The starting design is an 84-residue minibinder against a DUF3768 domain-containing protein from Phaeobacter.

Target: MSQTAIEEEYSVDVKLLAQQNDAFRAVFPAPQNAGRWLHTQSVAAMGPTFVMKAYAAIGSYDDFNTDIDPYGDHAMGKFTIEGETVWFKIDCYDVDYHYGSDQPDNPEMTRRVLTIMLSRDL

Starting design: MSIEEYIVKLMNELRRVFRERGYEVDVEYIGGKHPDISSDKVIEIKVPEDADGKDVVELTLEVLESDEMDEDRVIYISILPERE

The two are predicted to dock like this:
Amino acid sequence: MSQTAIEEEYSVDVKLLAQQNDAFRAVFPAPQNAGRWLHTQSVAAMGPTFVMKAYAAIGSYDDFNTDIDPYGDHAMGKFTIEGETVWFKIDCYDVDYHYGSDQPDNPEMTRRVLTIMLSRDL
Amino acid sequence: MSIEEYIVKLMNELRRVFRERGYEVDVEYIGGKHPDISSDKVIEIKVPEDADGKDVVELTLEVLESDEMDEDRVIYISILPERE
């Protein structure tokens, strides 16, 4: 009901943002105009097989709930591989990767960086 | 097996597996300081922009999980879209 109020300023469409974050995880490698995937040195130290298993799990990840994703934008998740808790986080930047995007749900203004981390990296 | 021999073997297996599935890939090794990645042992796999991402990950895993690969060695694998 209140969401139908006339807006004078840009407001983020959180449902669309979640769909865009889901789509980004499903397209690997990331297209040059969409963003990039990275992982921490701690993740790399687990070995390249562990890393690829994490990539696969992130691509199919759908275990969002209010504890992990309280805002419903699908920007963070976690799962377990070989006894390790693995996290991913998607940060929305401007097209030059300098600052956060002013319109994260506008793909023309947004680049995504997905970062894979272990709990000890947080 | 030396780290150099392992890297060459891994790159050749990556080329073989992807090409057998019909992907044209470019596999390159970057030793030393990488501009974006905090690792001195990076293998870059450049795949067609229209490649199926699930396929790309599964083919890479197939190579890495083979009995002939030394999984104890820390090598950063970076998969990128091929630029025109």

The binder's second helix lays Val57, Thr60, Leu61 and Leu64 along a largely nonpolar stretch of the target that includes Phe28, Pro48, Met52 and Tyr55. Ile79 and Pro81, in the binder's third strand, cover target Pro29 and its neighbours. Salt bridges join binder Asp36 to target Arg36 and binder Glu65 to target Lys53.

All structures and outcomes here come from computed predictions, with no affinity measured. Each step modifies the best design so far, called the parent, and swaps always refer to binder residues.

## Step 1: p.Thr60Ser

Thr60, in the second helix, rests against target Met52. The p.Thr60Ser variant is predicted to bind worse, so the parent stays. Serine still reaches Met52, but binder Tyr76 moves from target His39 to Pro48, and binder Ile77 leaves Pro48. Removing a methyl group may unsettle the surrounding packing.

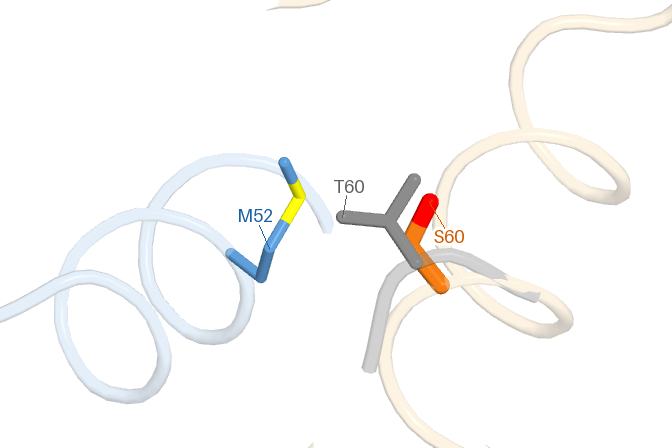
p.Thr60Ser beside target Met52, with the old side chain gray, the new one orange and target residues blue. These views use one predicted model apiece and draw its polar contacts as dashes; the text counts only contacts that most of the models share.

## Step 2: p.Arg73Tyr

Arg73, in the third helix, only grazes target Pro48. Carrying p.Arg73Tyr, the binder is expected to bind like the parent, and the swap is set aside. Tyrosine finds no lasting contact, which suggests that this position contributes little.

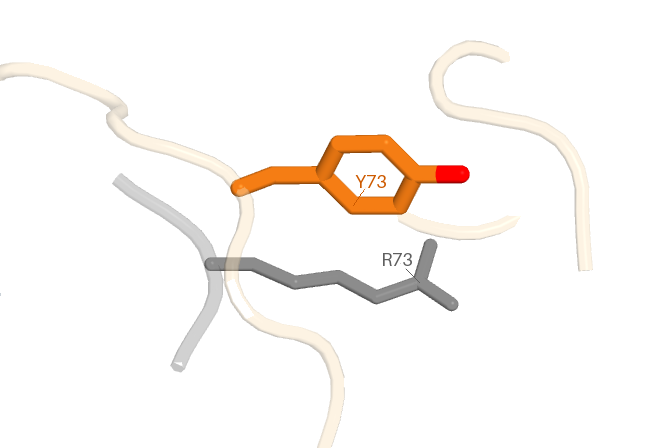
p.Arg73Tyr, with no target residue near enough to draw.

## Step 3: p.Leu64Arg/p.Glu65Arg/p.Glu71Asp/p.Ile75Val

In the second helix, Leu64 covers target Pro48, while Glu65 touches target Thr49 and pairs with Lys53. In the third, Glu71 hydrogen-bonds to target Thr49 and Ile75 brushes Pro48. With all four swaps, the target is predicted to be held more weakly, and the parent remains.

The binder takes a different pose, in which Arg64, Arg65 and Asp71 have no stable partners and Val75 just reaches target Leu38. Charging a nonpolar contact and reversing a salt-bridge charge are both plausible costs, but they cannot be separated here.

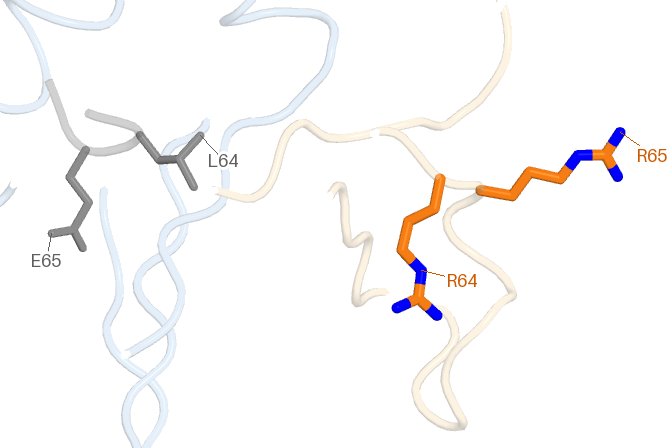
p.Leu64Arg and p.Glu65Arg, with the old binder laid onto the new pose and no target residue near enough to draw.

## Step 4: p.Leu64Glu

This time Leu64, the contact with target Pro48, changes alone. The prediction for p.Leu64Glu is far looser binding than the parent's, and it is dropped. No reliable pose emerges. A carboxylate against a proline ring would likely give up water without gaining a polar partner.

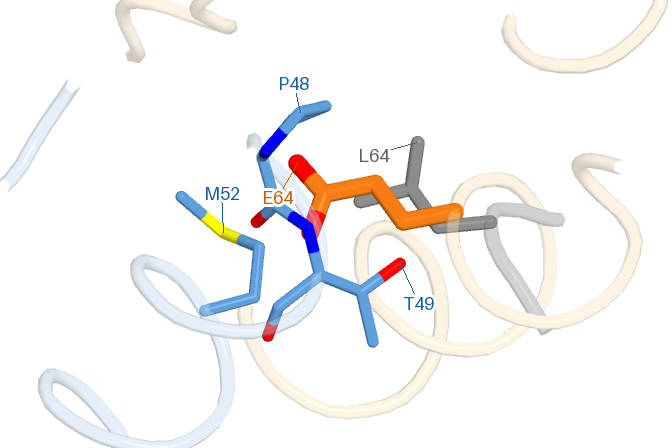
p.Leu64Glu laid onto the earlier pose, with target Pro48, Thr49 and Met52.

## Step 5: p.Val57Ile

Val57, in the second helix, sits against target Phe28, Tyr55 and Ala56. For the p.Val57Ile variant, the modelled interface is stronger, and this becomes the parent. Isoleucine touches target Phe28, Tyr55 and now Met52, though no longer Ala56. Its extra carbon probably fills this hydrophobic patch more fully while keeping valine's branched shape.

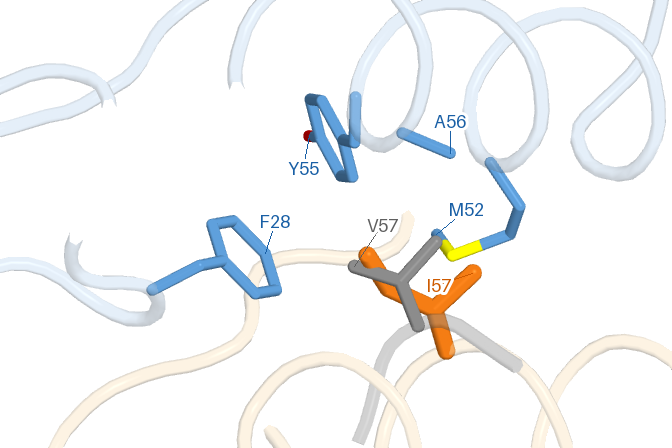
p.Val57Ile among target Phe28, Met52, Tyr55 and Ala56.

## Step 6: p.Leu61Lys

One helical turn along, Leu61 lies against target Thr49 and Met52. Carrying p.Leu61Lys, the binder is predicted to match the parent, which is retained. Lysine keeps only the Met52 contact. Its hydrocarbon stem may stand in for leucine while its charged tip stays in water.

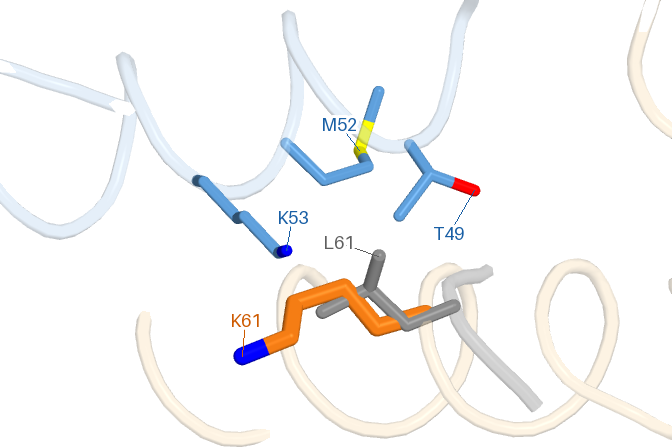
p.Leu61Lys with target Thr49, Met52 and Lys53.

## Step 7: p.Pro81Leu

Pro81, in the third strand, meets the target loop from Pro29 to Gln32. With p.Pro81Leu, the target is expected to be held more tightly, and the swap is carried forward.

Leucine touches only target Pro29, and binder Asp36 loses its salt bridge to target Arg36, so the contacts do not explain the gain. Leucine may simply suit a strand better, since proline restricts the backbone and lacks an amide hydrogen.

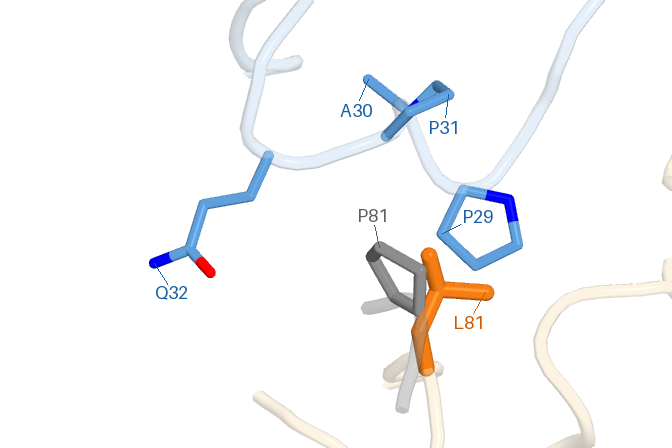
p.Pro81Leu beside target Pro29, Ala30, Pro31 and Gln32.

## Step 8: p.Leu64Ile/p.Ile77Val/p.Leu80Met/p.Leu81Phe

Leu64 and the loop residue Ile77 both contact target Pro48, with Ile77 also reaching Met52. In the third strand, Leu81 rests on target Pro29 and Leu80 skims it. This combination is predicted to be far looser than the parent and is discarded.

The variant has no dependable pose. All four residues remain hydrophobic, so shape probably matters as well as polarity, although no single swap can be blamed.

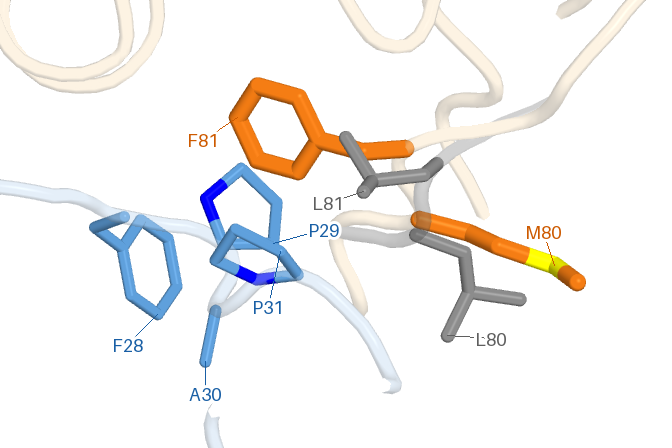
p.Leu81Phe and p.Leu80Met laid onto the earlier pose, with target Phe28, Pro29, Ala30 and Pro31.

## Step 9: p.Glu82Tyr

Glu82, in the third strand, has no regular contact with the target. The p.Glu82Tyr variant is computed to bind better and takes over as parent. Tyrosine has no partner either, but binder Asp72 now meets target Gly47 and binder Ile75 meets target Pro48. The benefit appears indirect, perhaps through tyrosine's preference for strands.

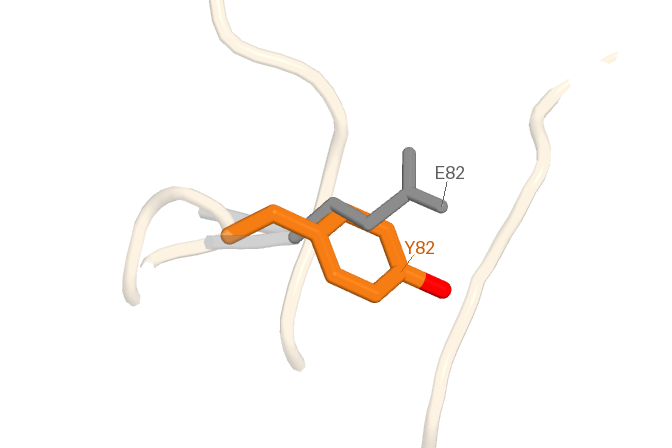
p.Glu82Tyr, with no target residue within drawing range.

## Step 10: p.Arg83Lys

Arg83, late in the third strand, lies against target Gln32 and hydrogen-bonds to it. Carrying p.Arg83Lys, the binder is predicted to bind much as the parent does, so arginine stays. Lysine keeps the charge but makes no persistent contact, suggesting that the Gln32 interaction is worth little in this pose.

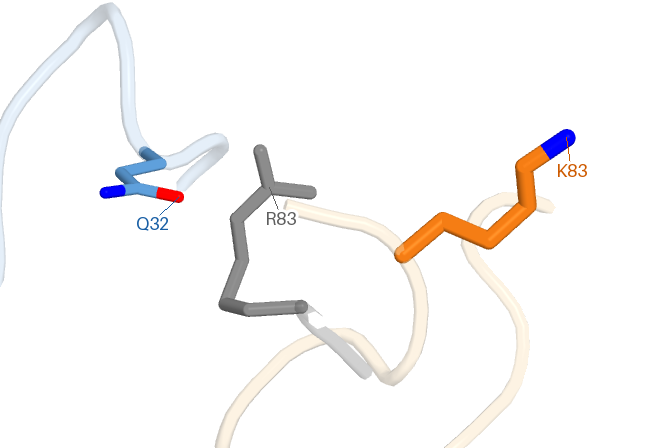
p.Arg83Lys near target Gln32.

## Step 11: p.Thr60Ser

Thr60 still contacts target Met52, now in a parent containing Ile57, Leu81 and Tyr82. With p.Thr60Ser, the target is predicted to be held more tightly, and the swap is adopted.

Serine stays on Met52 while the pose shifts. Binder Ile37, Ser38 and Val74 gain target His39, Gln41 and Pro48, respectively. Binder Leu61 leaves target Lys53, and binder Asp72 leaves target Gly47 and Pro48. Since this same swap fares worse in step 1, the smaller side chain seems useful only when the surrounding residues let the binder settle differently.

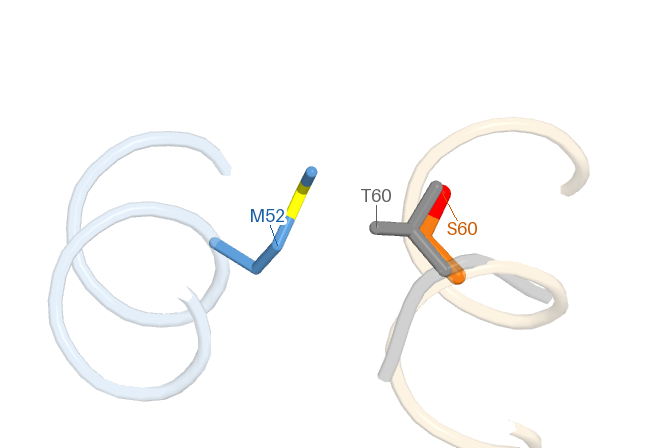
p.Thr60Ser against target Met52.

## Step 12: p.Lys41Tyr

Lys41, in the second strand, has no consistent partner on the target. p.Lys41Tyr comes out far looser in the prediction and is not kept.

Tyrosine makes no steady contact either, yet the pose moves. Binder Ile37, Ser38 and Val74 lose their new contacts, while binder Leu61 regains target Lys53 and binder Ile77 meets target Pro48 and Met52. The swap appears to undo much of the previous rearrangement from outside the interface.

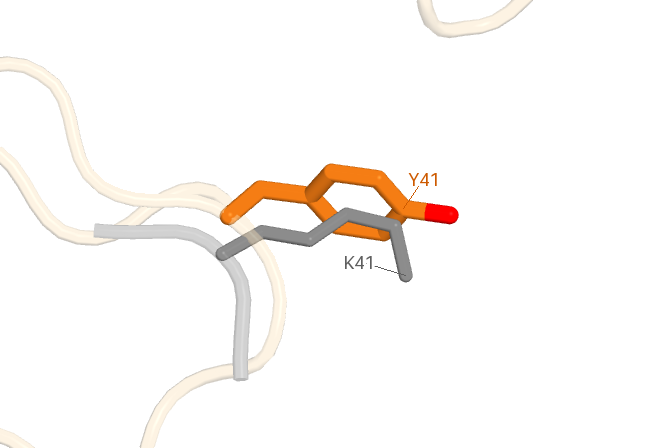
p.Lys41Tyr, with no target residue close enough to show.

## Step 13: p.Leu80Phe

Leu80, in the third strand, now makes glancing contact with target His39. For the p.Leu80Phe variant, predicted binding is about the same, and the parent stands. The ring finds no lasting hold, so the added bulk probably lies outside the important packing.

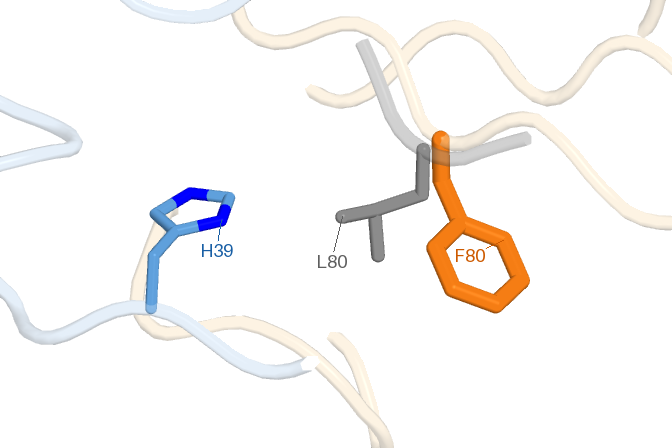
p.Leu80Phe near target His39.

## Step 14: p.Leu64Trp

Leu64 continues to cover target Pro48. Carrying p.Leu64Trp, the binder is expected to bind far worse than the parent, so leucine remains. The pose changes, placing tryptophan against target Gln41 and Ala44. Taken with the glutamate result, this suggests that the Pro48 site needs a side chain both nonpolar and moderate in size.

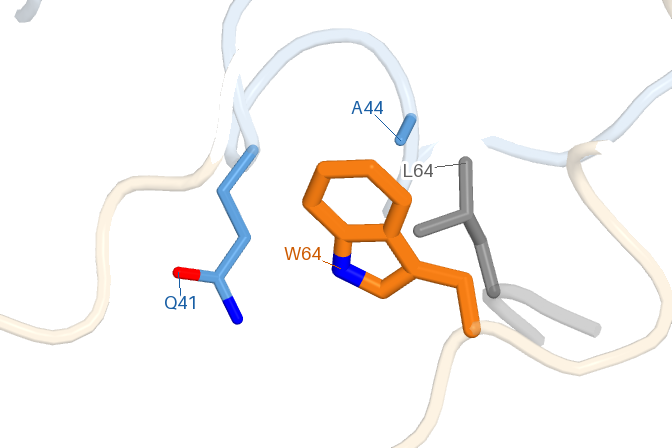
p.Leu64Trp with target Gln41 and Ala44, the old binder laid onto the new pose.

## Step 15: p.Arg83Ile

Arg83 now hydrogen-bonds to the backbone of target Phe28 and Pro29, rests on Pro29, and has a backbone hydrogen bond with target Gln32. With p.Arg83Ile, the target is predicted to be held far more weakly, and the swap is rejected.

Isoleucine keeps only the Pro29 packing, while binder Leu61 picks up target Lys53. The likely cost is the lost hydrogen bonding, which a hydrocarbon side chain cannot supply. The neutral lysine result involves an earlier pose without the bonds to Phe28 and Pro29, and lysine also retains the charge.

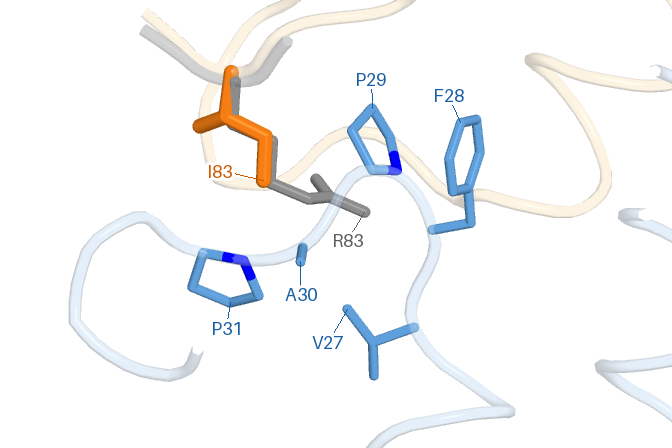
p.Arg83Ile beside target Val27, Phe28, Pro29, Ala30 and Pro31.

## Step 16: p.Gly53Ser/p.Val74Glu/p.Tyr76Asp/p.Leu80Met

Gly53, in the second helix, just reaches target Phe28. In the third helix, Val74 lies on target Pro48 and Tyr76 has no stable contact, while Leu80 in the following strand brushes target His39. The set is predicted to bind tighter than the parent and is kept.

Ser53 packs against target Phe28 and hydrogen-bonds to its backbone. Glu74 lies along target Pro48 and Thr49, hydrogen-bonding to the threonine's side chain and backbone. Asp76 has no steady partner, and Met80 grazes target Trp37 and His39. Binder Asp36 and Val56 gain target Leu38 and Phe28, respectively, while binder Ser38 loses target Gln41. The new hydrogen bonds are a plausible source of the gain, but no swap is isolated.

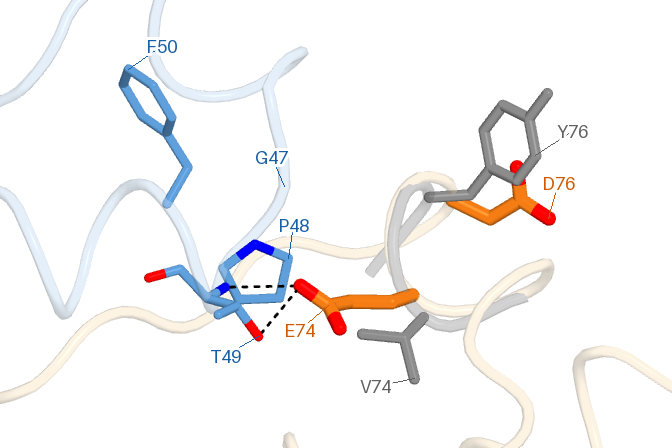
p.Val74Glu and p.Tyr76Asp with target Gly47, Pro48, Thr49 and Phe50.

## What this target wants

The best design overall comes from step 16 and carries p.Gly53Ser/p.Val57Ile/p.Thr60Ser/p.Val74Glu/p.Tyr76Asp/p.Leu80Met/p.Pro81Leu/p.Glu82Tyr. It is predicted to bind far better than the start, with a confidently modelled interface.

Final design: MSIEEYIVKLMNELRRVFRERGYEVDVEYIGGKHPDISSDKVIEIKVPEDADSKDVIELSLEVLESDEMDEDREIDISIMLYRE

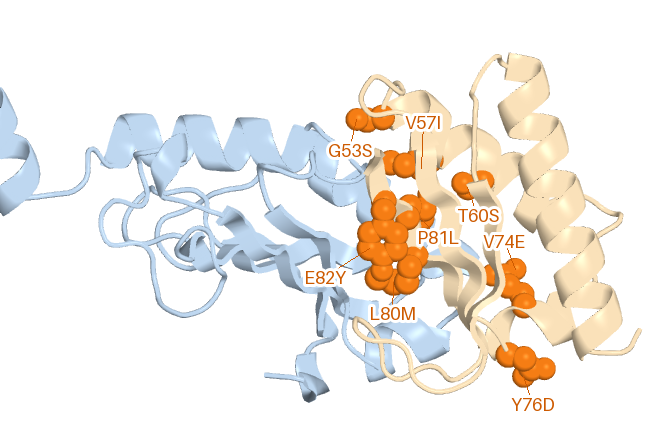
The whole final complex, with the target pale blue, the binder pale orange and side chains that differ from the start as orange spheres.

The predictions favor well-fitted aliphatic side chains over target Phe28, Pro29, Pro48, Met52 and Tyr55. On the binder, that means isoleucine at 57 and leucine at 64 and 81, with Ile79 alongside. Serine at 60 is favored only in the later background.

Around that core, they favor hydrogen-bonding partners, most clearly binder Arg83 against the backbone of target Phe28 and Pro29. Binder Ser53 at target Phe28, Glu74 at target Thr49 and Glu65 at target Lys53 fit the same picture, although none is tested alone. Binder positions 61, 73 and 80 tolerate the single swaps tried.

The predictions argue against charge or a bulky ring at binder position 64, and against isoleucine at 83. Residues outside the interface also deserve care, since tyrosine is favored at binder position 82 and strongly disfavored at 41 without steadily touching the target at either.